The target is a MaoC family dehydratase N-terminal domain-containing protein from the Sphaerotilaceae. The site is mostly β-sheet, with an edge available for backbone hydrogen bonds and a face that mixes hydrophobic side chains with arginines.

Target sequence: MTTSRDVHIGHSWPPFEVLIERGPAVAFARGLDETDPVYLDESAAKAAGLRGIAVLPTFPTAISIDRVDLIHDMLQRLQIDPARILHASQRFVHHRPMCVGDRLTGTKRIANITDRKNGALTFIDTVVEYRDLEGRPVCEDHCSLVARNT

Starting binder, an 84-residue miniprotein: MKISVQGLPRQKGNEYSLLILELDADDDYDELVDVLEAVVEENPDADFSVIYYDEDGNILGKGEYNSDDADFEEIIEKYYDLKS

Predicted complex (target, then binder):
């Protein structure tokens, strides 16, 4: 029987740990042709007053790709065929710099589910909140996916 | 065969937003228009590029648009003009 998808708004997954590693962070920056040394070199980042090499503002996307299991679990819960999903947009809110060497706790939840185009499309909005070990907010990664209903 | 919609990252204070959408040009026309419209409308006053690819990944063409005045039907229909 059809279950309302709205019951799943607010669903959250258990917290997970993330260590911000140099290799992935620098590779991401180099892949986007970044040349500012705060994203590439530890000495430059520390001279600029940072704890370590800074990540690019869009880097949290790479963390989310590593947790494809959470995406698959979400789609199963919503009874959505993965073949019908498109990535619509991404939005990041940065409260503190994210730097190589940081150990963070991430928590993911379904923030909203919205039908559009008379039910032809369902937008699923998620947020991952990253906090430091003192519980202070570091970054919010807001993702919007579109499910095509037919 | 892809229609790739790419916006430059937009920064507002401590927020960064990205518009990245890839459409399969073989999908239903009305669905393509609906998806494009719905996604772009969530990103007001945003400049974006549309890049059209053939089935081998070669670029067929490109268009530049702004989310506030884009004609989504014309954007999708351009694929068929470029393919012909």
């Amino acid at each position: 029987m059809t279950t309302s998808r709205d019951v799943h708004i607010g669903h959250s997954w258990p917290p997970f740990e993330v260590l911000i590693e140099r290799g992935p962070a620098v590779a991401f920056a180099r892949g986007l042709d970044e040349t500012d040394p705060v994203y590439l070199d530890e000495s430059a980042a520390k001279a600029a007053g940072l704890r370590g090499i800074a990540v690019l503002p869009t880097f949290p996307t790479a963390i989310s790709i590593d947790r494809v299991d959470l995406i698959h679990d979400m789609l199963q819960r919503l009874q959505i065929d993965p073949a019908r999903i498109l990535h619509a947009s991404q939005r990041f809110v940065h409260h503190r710099p994210m730097c190589v060497g940081d150990r963070l706790t991430g928590t993911k939840r379904i923030a909203n589910i919205t039908d559009r185009k008379n039910g032809a499309l369902t937008f699923i909005d998620t947020v991952v909140e990253y906090r430091d070990l003192e519980g202070r907010p570091v970054c919010e990664d807001h993702c919007s996916l579109v499910a095509r209903n037919t | 065969m892809k229609i790739s919609v790419q916006g430059l990252p937009r920064q507002k204070g401590n927020e960064y937003s990205l518009l990245i959408l890839e459409l399969d040009a073989d999908d239903d026309y009305d669905e393509l228009v609906d998806v494009l419209e719905a996604v772009v409308e969530e990103n007001p006053d945003a400049d974006f590029s549309v890049i059209y690819y053939d089935e081998d990944g070669n670029i067929l063409g490109k268009g530049e648009y702004n989310s506030d005045d884009a004609d989504f039907e014309e954007i999708i229909e351009k694929y068929y003009d470029l393919k012909s």

The binder's third strand pairs with a target strand, making backbone hydrogen bonds from Asn14, Tyr16 and Leu18 to the target's His94, Phe92 and Gln90. Its first helix lies across the target's Leu121 and Phe123, with acidic side chains reaching toward the target's Arg116, Lys117 and Arg148.

All structures and outcomes here are computed by a structure prediction model, not measured. Each trial mutates the parent sequence, meaning the best binder so far, and is compared with it.

## Trial 1: A38K

The A38K variant is predicted to bind the target far less avidly than the parent sequence. Ala38, in the binder's first helix, rests against the target's Phe123, and with lysine there the model finds no reliable placement for the binder. A long, positive side chain probably fits poorly against an aromatic ring with the target's Arg116 and Lys117 nearby.

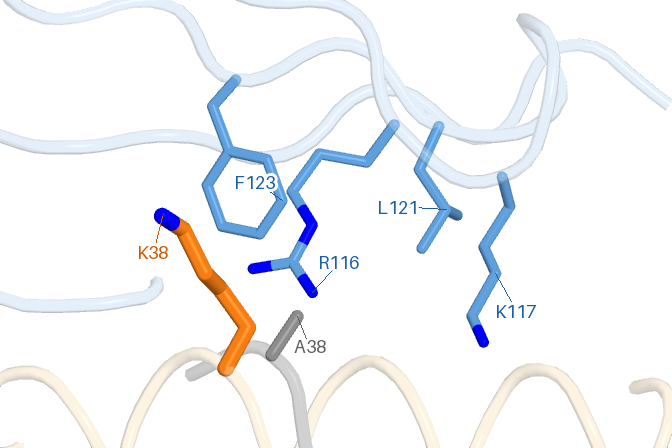
A38K beside the target's Arg116, Lys117, Leu121 and Phe123, with the old side chain gray, the new one orange and target residues blue. These views use one predicted model apiece and draw its polar contacts as dashes; the discussion ignores those that don't recur across predictions.

## Trial 2: S17H

Variant S17H behaves as an improved binder in the prediction. Ser17, on the pairing strand, only grazes the target's Gln90 and Arg91, whereas histidine lies against Arg91. A flat ring is a plausible partner for an arginine side chain.

The helix contacts shift too. The binder's Glu31 gains a salt bridge to the target's Arg148 and its Glu41 gains one to Arg116, while its Glu42 stops packing against Arg116. The benefit may therefore be partly indirect. S17H joins the parent sequence.

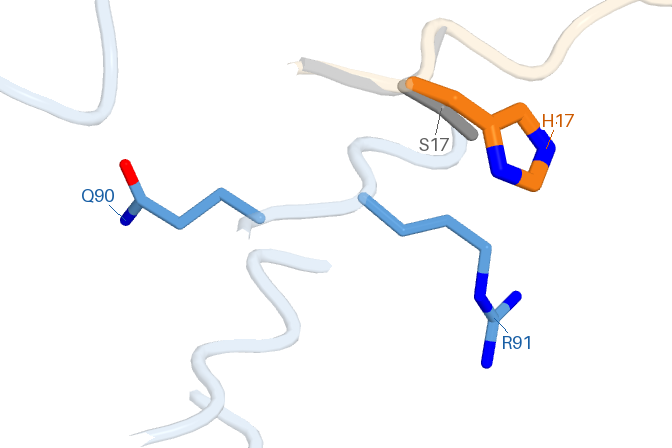
S17H with the target's Gln90 and Arg91.

## Trial 3: S4E/H17D/A38K/Y52S

One would expect S4E/H17D/A38K/Y52S to bind much more weakly than the parent sequence. No dependable complex emerges. The binder's Ser4 and Tyr52 have no lasting target contact to lose, but H17D removes the ring on the target's Arg91. A38K was disruptive alone and could be enough to explain this result, though the others may contribute.

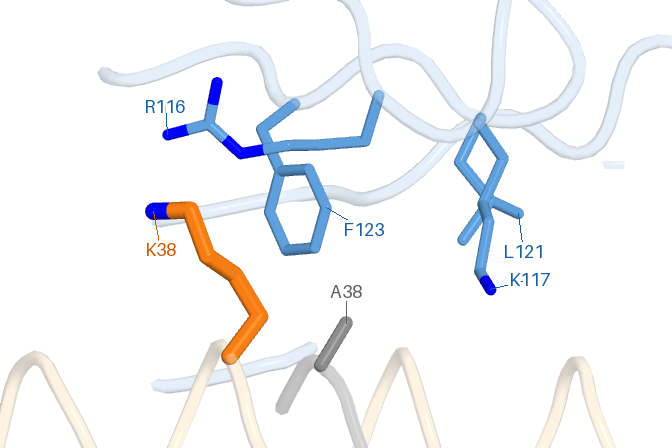
A38K with the target's Arg116, Lys117, Leu121 and Phe123.

## Trial 4: V35I

The predicted entry for V35I reads as essentially no change from the parent sequence. Val35, in the first helix, sits against the target's Leu121 and Arg148. Isoleucine keeps those contacts and reaches Leu86 as well, but the binder's Glu31 loses its hold on the target's Arg84 and Arg148. The gain and loss may cancel, and valine stays.

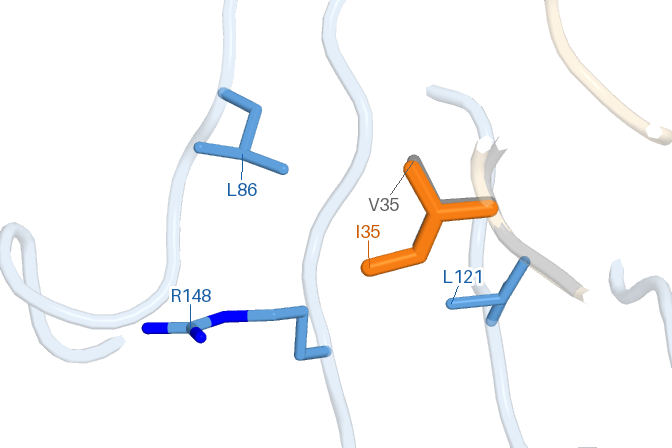
V35I among the target's Leu86, Leu121 and Arg148.

## Trial 5: I20N/D27E/D34Q/V39F

With I20N/D27E/D34Q/V39F in place, the target is predicted to be engaged far worse than by the parent sequence. The model cannot settle on a binding position. In the parent, Ile20 skims the target's His87 to Ser89, Asp27 pairs with Arg148, Asp34 leans on Lys117, and Val39 nestles against Ala88 and Phe123. Phenylalanine could crowd that last spot, and asparagine is a poor strand former, but the effects cannot be separated.

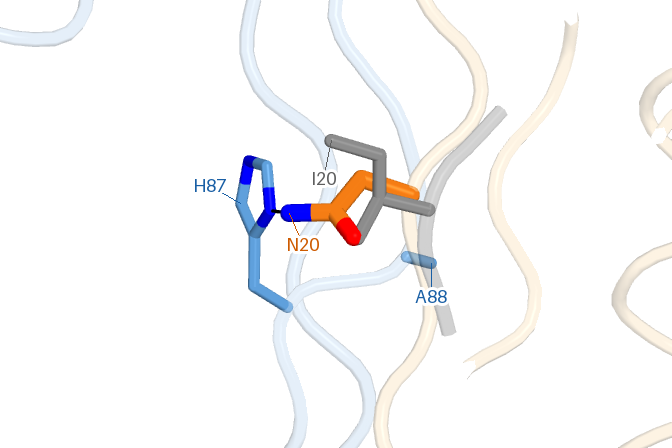
I20N next to the target's His87 and Ala88.

## Trial 6: L23F

The model says L23F greatly weakens the interface. Leu23, on the binder's third strand, makes only glancing contact with the target's Leu86. Phenylalanine packs against it properly, while the binder's Glu42 comes away from the target's Phe123. These changes hardly explain so large a drop. One possibility is that the ring disturbs the binder's own packing.

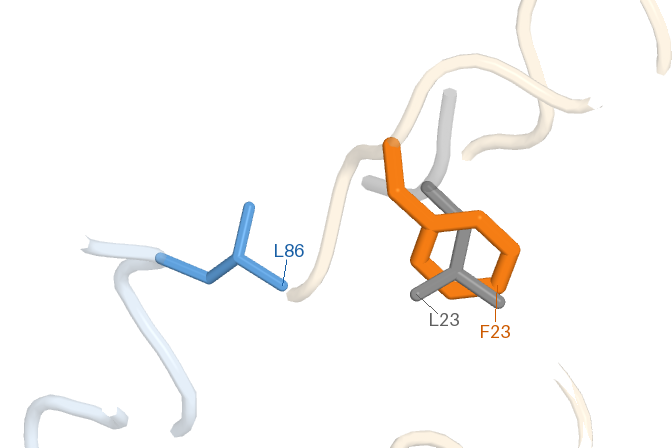
L23F beside the target's Leu86.

## Trial 7: V39I

The V39I variant is predicted to bind less avidly than the parent sequence. Isoleucine retains this helix position's contacts with the target's Ala88 and Phe123 and adds Val146, yet the binder's Glu31 loses its salt bridge to the target's Arg84. The space may already be well filled by valine, so that even one more carbon nudges the helix.

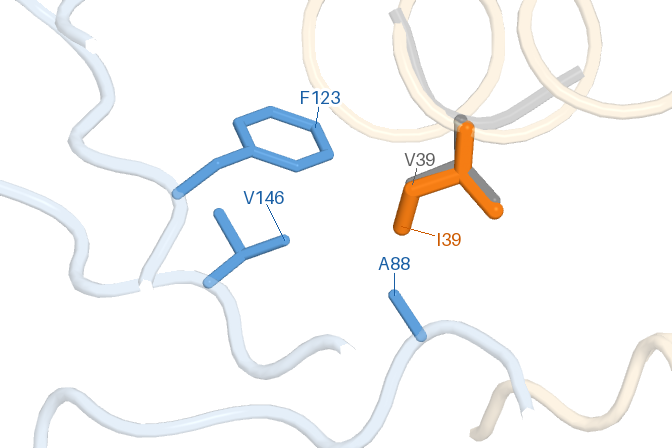
V39I with the target's Ala88, Phe123 and Val146.

## Trial 8: E42R

In the model, variant E42R behaves as a better binder than the parent sequence. Glu42, near the end of the first helix, forms a salt bridge with the target's Arg116 and touches Phe123. Arginine keeps the Phe123 contact and changes polar partners, making a salt bridge to Asp125 and a hydrogen bond to Ser144.

The binder's Glu41 can already serve the target's Arg116, which may be why the old charge is dispensable. E42R is carried forward.

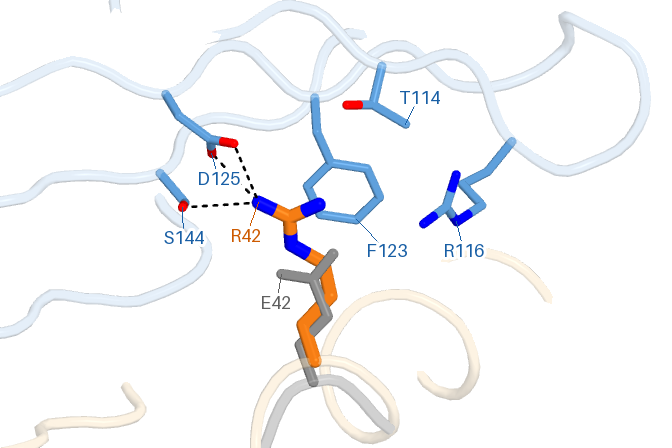
E42R among the target's Thr114, Arg116, Phe123, Asp125 and Ser144.

## Trial 9: E64K

One would expect the E64K variant to bind about as tightly as the parent sequence. Neither side chain at this position on the binder's fifth strand makes sustained contact with the target, which fits the lack of response to a charge reversal. The mutation is not kept.

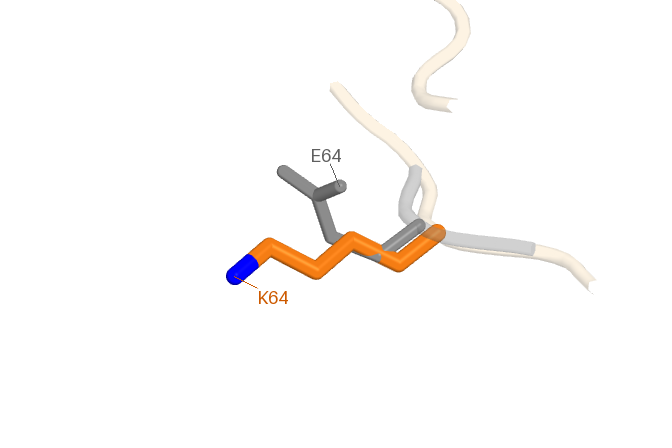
E64K, with no target residue near enough to be drawn.

## Trial 10: E15V/E37W/A38E/R42Y

E15V/E37W/A38E/R42Y goes down as a large predicted regression from the parent sequence. There is no trustworthy docked structure to inspect. The mutations remove the charges that pair the binder's Glu15 with the target's Arg91, Glu37 with Lys117, and Arg42 with Asp125. They also put a larger, charged residue where Ala38 meets the target's Phe123. Any of these could matter.

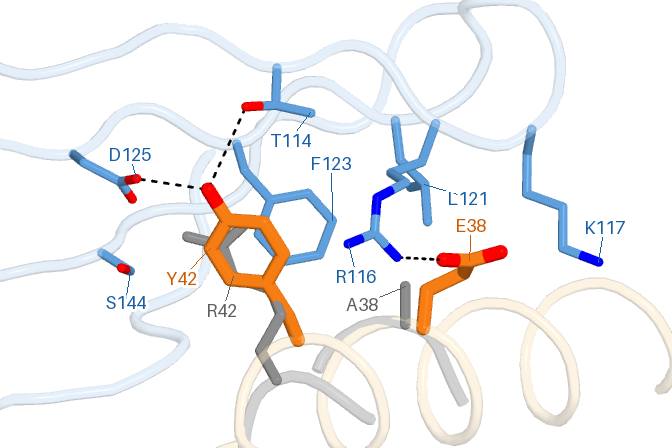
R42Y and A38E near the target's Arg116, Lys117, Phe123, Asp125 and Ser144.

## Trial 11: E15Y/E37Y/R42V/N43L

With E15Y/E37Y/R42V/N43L, the target is expected to be engaged much less well than by the parent sequence. Again the binder's placement is uncertain. Its Ala38 is intact this time, but the same charged partners for the target's Arg91, Lys117 and Asp125 are gone. Leucine also replaces the loop residue Asn43, which only brushes the target's Ser89. The result suggests that aromatic and aliphatic groups substitute poorly for this set of polar residues, without singling one out.

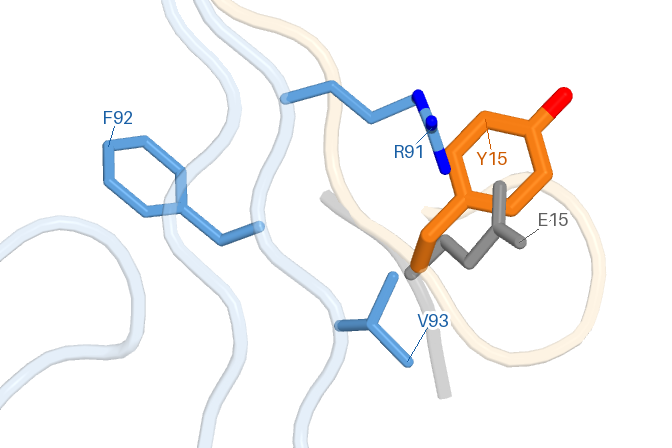
E15Y with the target's Arg91, Phe92 and Val93.

## Trial 12: D28P/V40I/D69N/E74K

The model says D28P/V40I/D69N/E74K strengthens the interface. None of these binder positions holds a steady target contact before or after mutation: 28 and 69 are in loops, 40 is in the first helix and 74 is in the second. The visible difference is that the binder's Leu18 now also packs against the target's Phe92.

Proline might stiffen the loop before the first helix, or the reduced negative charge might help, but the contacts do not establish a cause. All four mutations enter the parent sequence together.

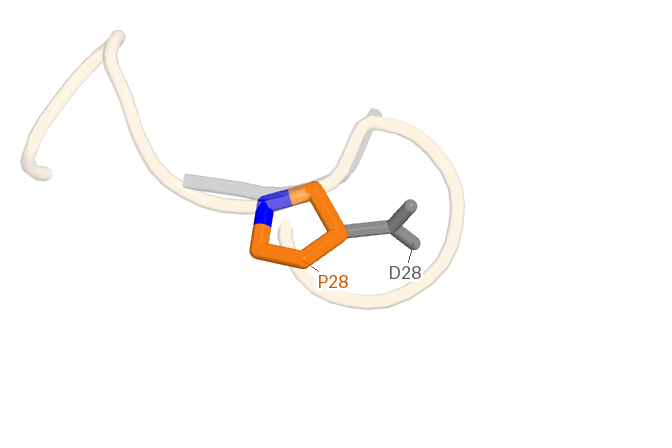
D28P, which has no target residue close enough to show.

## Trial 13: V35T

The V35T variant is expected to bind about as well as the parent sequence. Threonine replaces one of valine's methyl groups with a hydroxyl, and packing against the target's Leu121 and Arg148 fades to light contact with those residues, Leu86 and Val146. Taken with V35I, this suggests the position accepts β-branched side chains without depending on close packing. Valine remains.

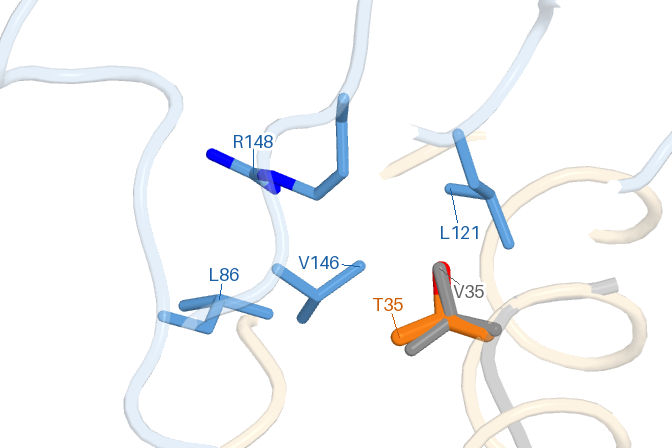
V35T with the target's Leu86, Leu121, Val146 and Arg148.

## Trial 14: H17D/V35I/R42E/K83L

Variant H17D/V35I/R42E/K83L behaves as a badly compromised binder in the prediction. Asp17 still lies against the target's Arg91, but has no ring. Glu42 returns to the target's Arg116, giving up Asp125 and Ser144. Ile35 again reaches the target's Leu86, and position 83 stays off the interface.

Elsewhere, the binder's Glu37 gains packing against Lys117, but its Leu18 leaves Phe92 and its Glu31 loses the Arg84 salt bridge and packing on Arg148. Replacing the residues gained in trials 2 and 8 is a plausible cause, although individual shares are unknown.

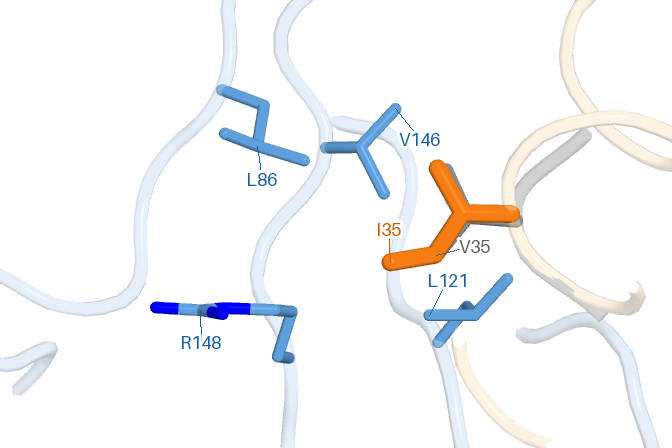
V35I beside the target's Leu86, Leu121, Val146 and Arg148.

## Trial 15: E22I/D27H/E31D/D34F

One would expect E22I/D27H/E31D/D34F to bind far more weakly than the parent sequence. At binder position 27, histidine trades a salt bridge with the target's Arg148 for a hydrogen bond and packing. The shorter Asp31 loses the salt bridges to Arg84 and Arg148 and merely grazes Thr150. Phe34 still rests on the target's Lys117, and position 22 remains in faint contact with Leu86. Lost charge pairing around the arginines is the likeliest explanation, though no mutation here is tested alone.

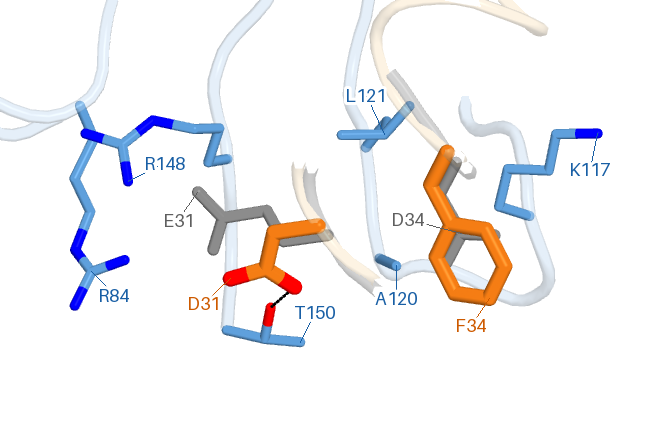
E31D and D34F near the target's Arg84, Lys117, Arg148 and Thr150.

## Trial 16: L23N

The predicted entry for L23N is a steep decline from the parent sequence. Asparagine, like leucine, scarcely meets the target's Leu86, so the contacts offer no explanation. Since both a larger aromatic residue and a polar one fare badly, Leu23 may be supporting the binder's own fold.

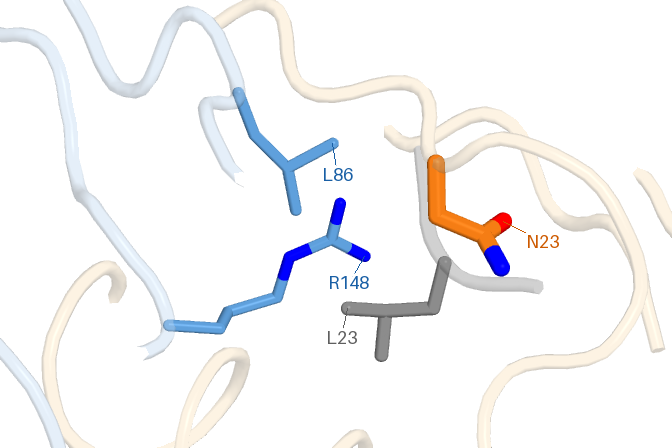
L23N with the target's Leu86 and Arg148.

## The resulting design

The best design is the one from trial 12, carrying S17H/D28P/V40I/E42R/D69N/E74K. It is predicted to bind far better than the starting binder, and its interface is modelled with confidence.

Final sequence: MKISVQGLPRQKGNEYHLLILELDADDPYDELVDVLEAVIERNPDADFSVIYYDEDGNILGKGEYNSDNADFEKIIEKYYDLKS

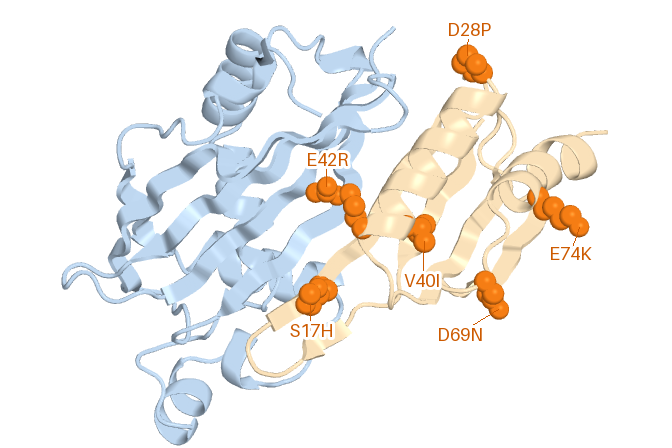
The final complex, with the target pale blue, the binder pale orange and side chains that differ from the start shown as orange spheres.

## What this target wants

The predictions favor a binder that pairs with the target's strand through positions 14, 16 and 18, with Tyr16 and Leu18 covering the target's Thr58 and Phe92. Histidine is preferred to serine at binder position 17, against the target's Arg91.

On the helix, they favor small side chains facing the target's Phe123: alanine at 38 and valine at 39. Position 35 is more forgiving, accepting valine, isoleucine or threonine. Arginine is preferred to glutamate at 42, where it reaches the target's Asp125 and Ser144.

Around that center, the best model sets binder acids against the target's basic residues: Glu15 with Arg91, Asp27 with Arg148, Glu31 with Arg84 and Arg148, Glu37 with Lys117, and Glu41 with Arg116. Support for keeping them comes from the modelled contacts and combined mutations, so their individual worth is uncertain.

The predictions argue against lysine at 38, extra bulk at 39, stripping several of those charges at once, and exchanging Leu23 for phenylalanine or asparagine, even though it hardly meets the target.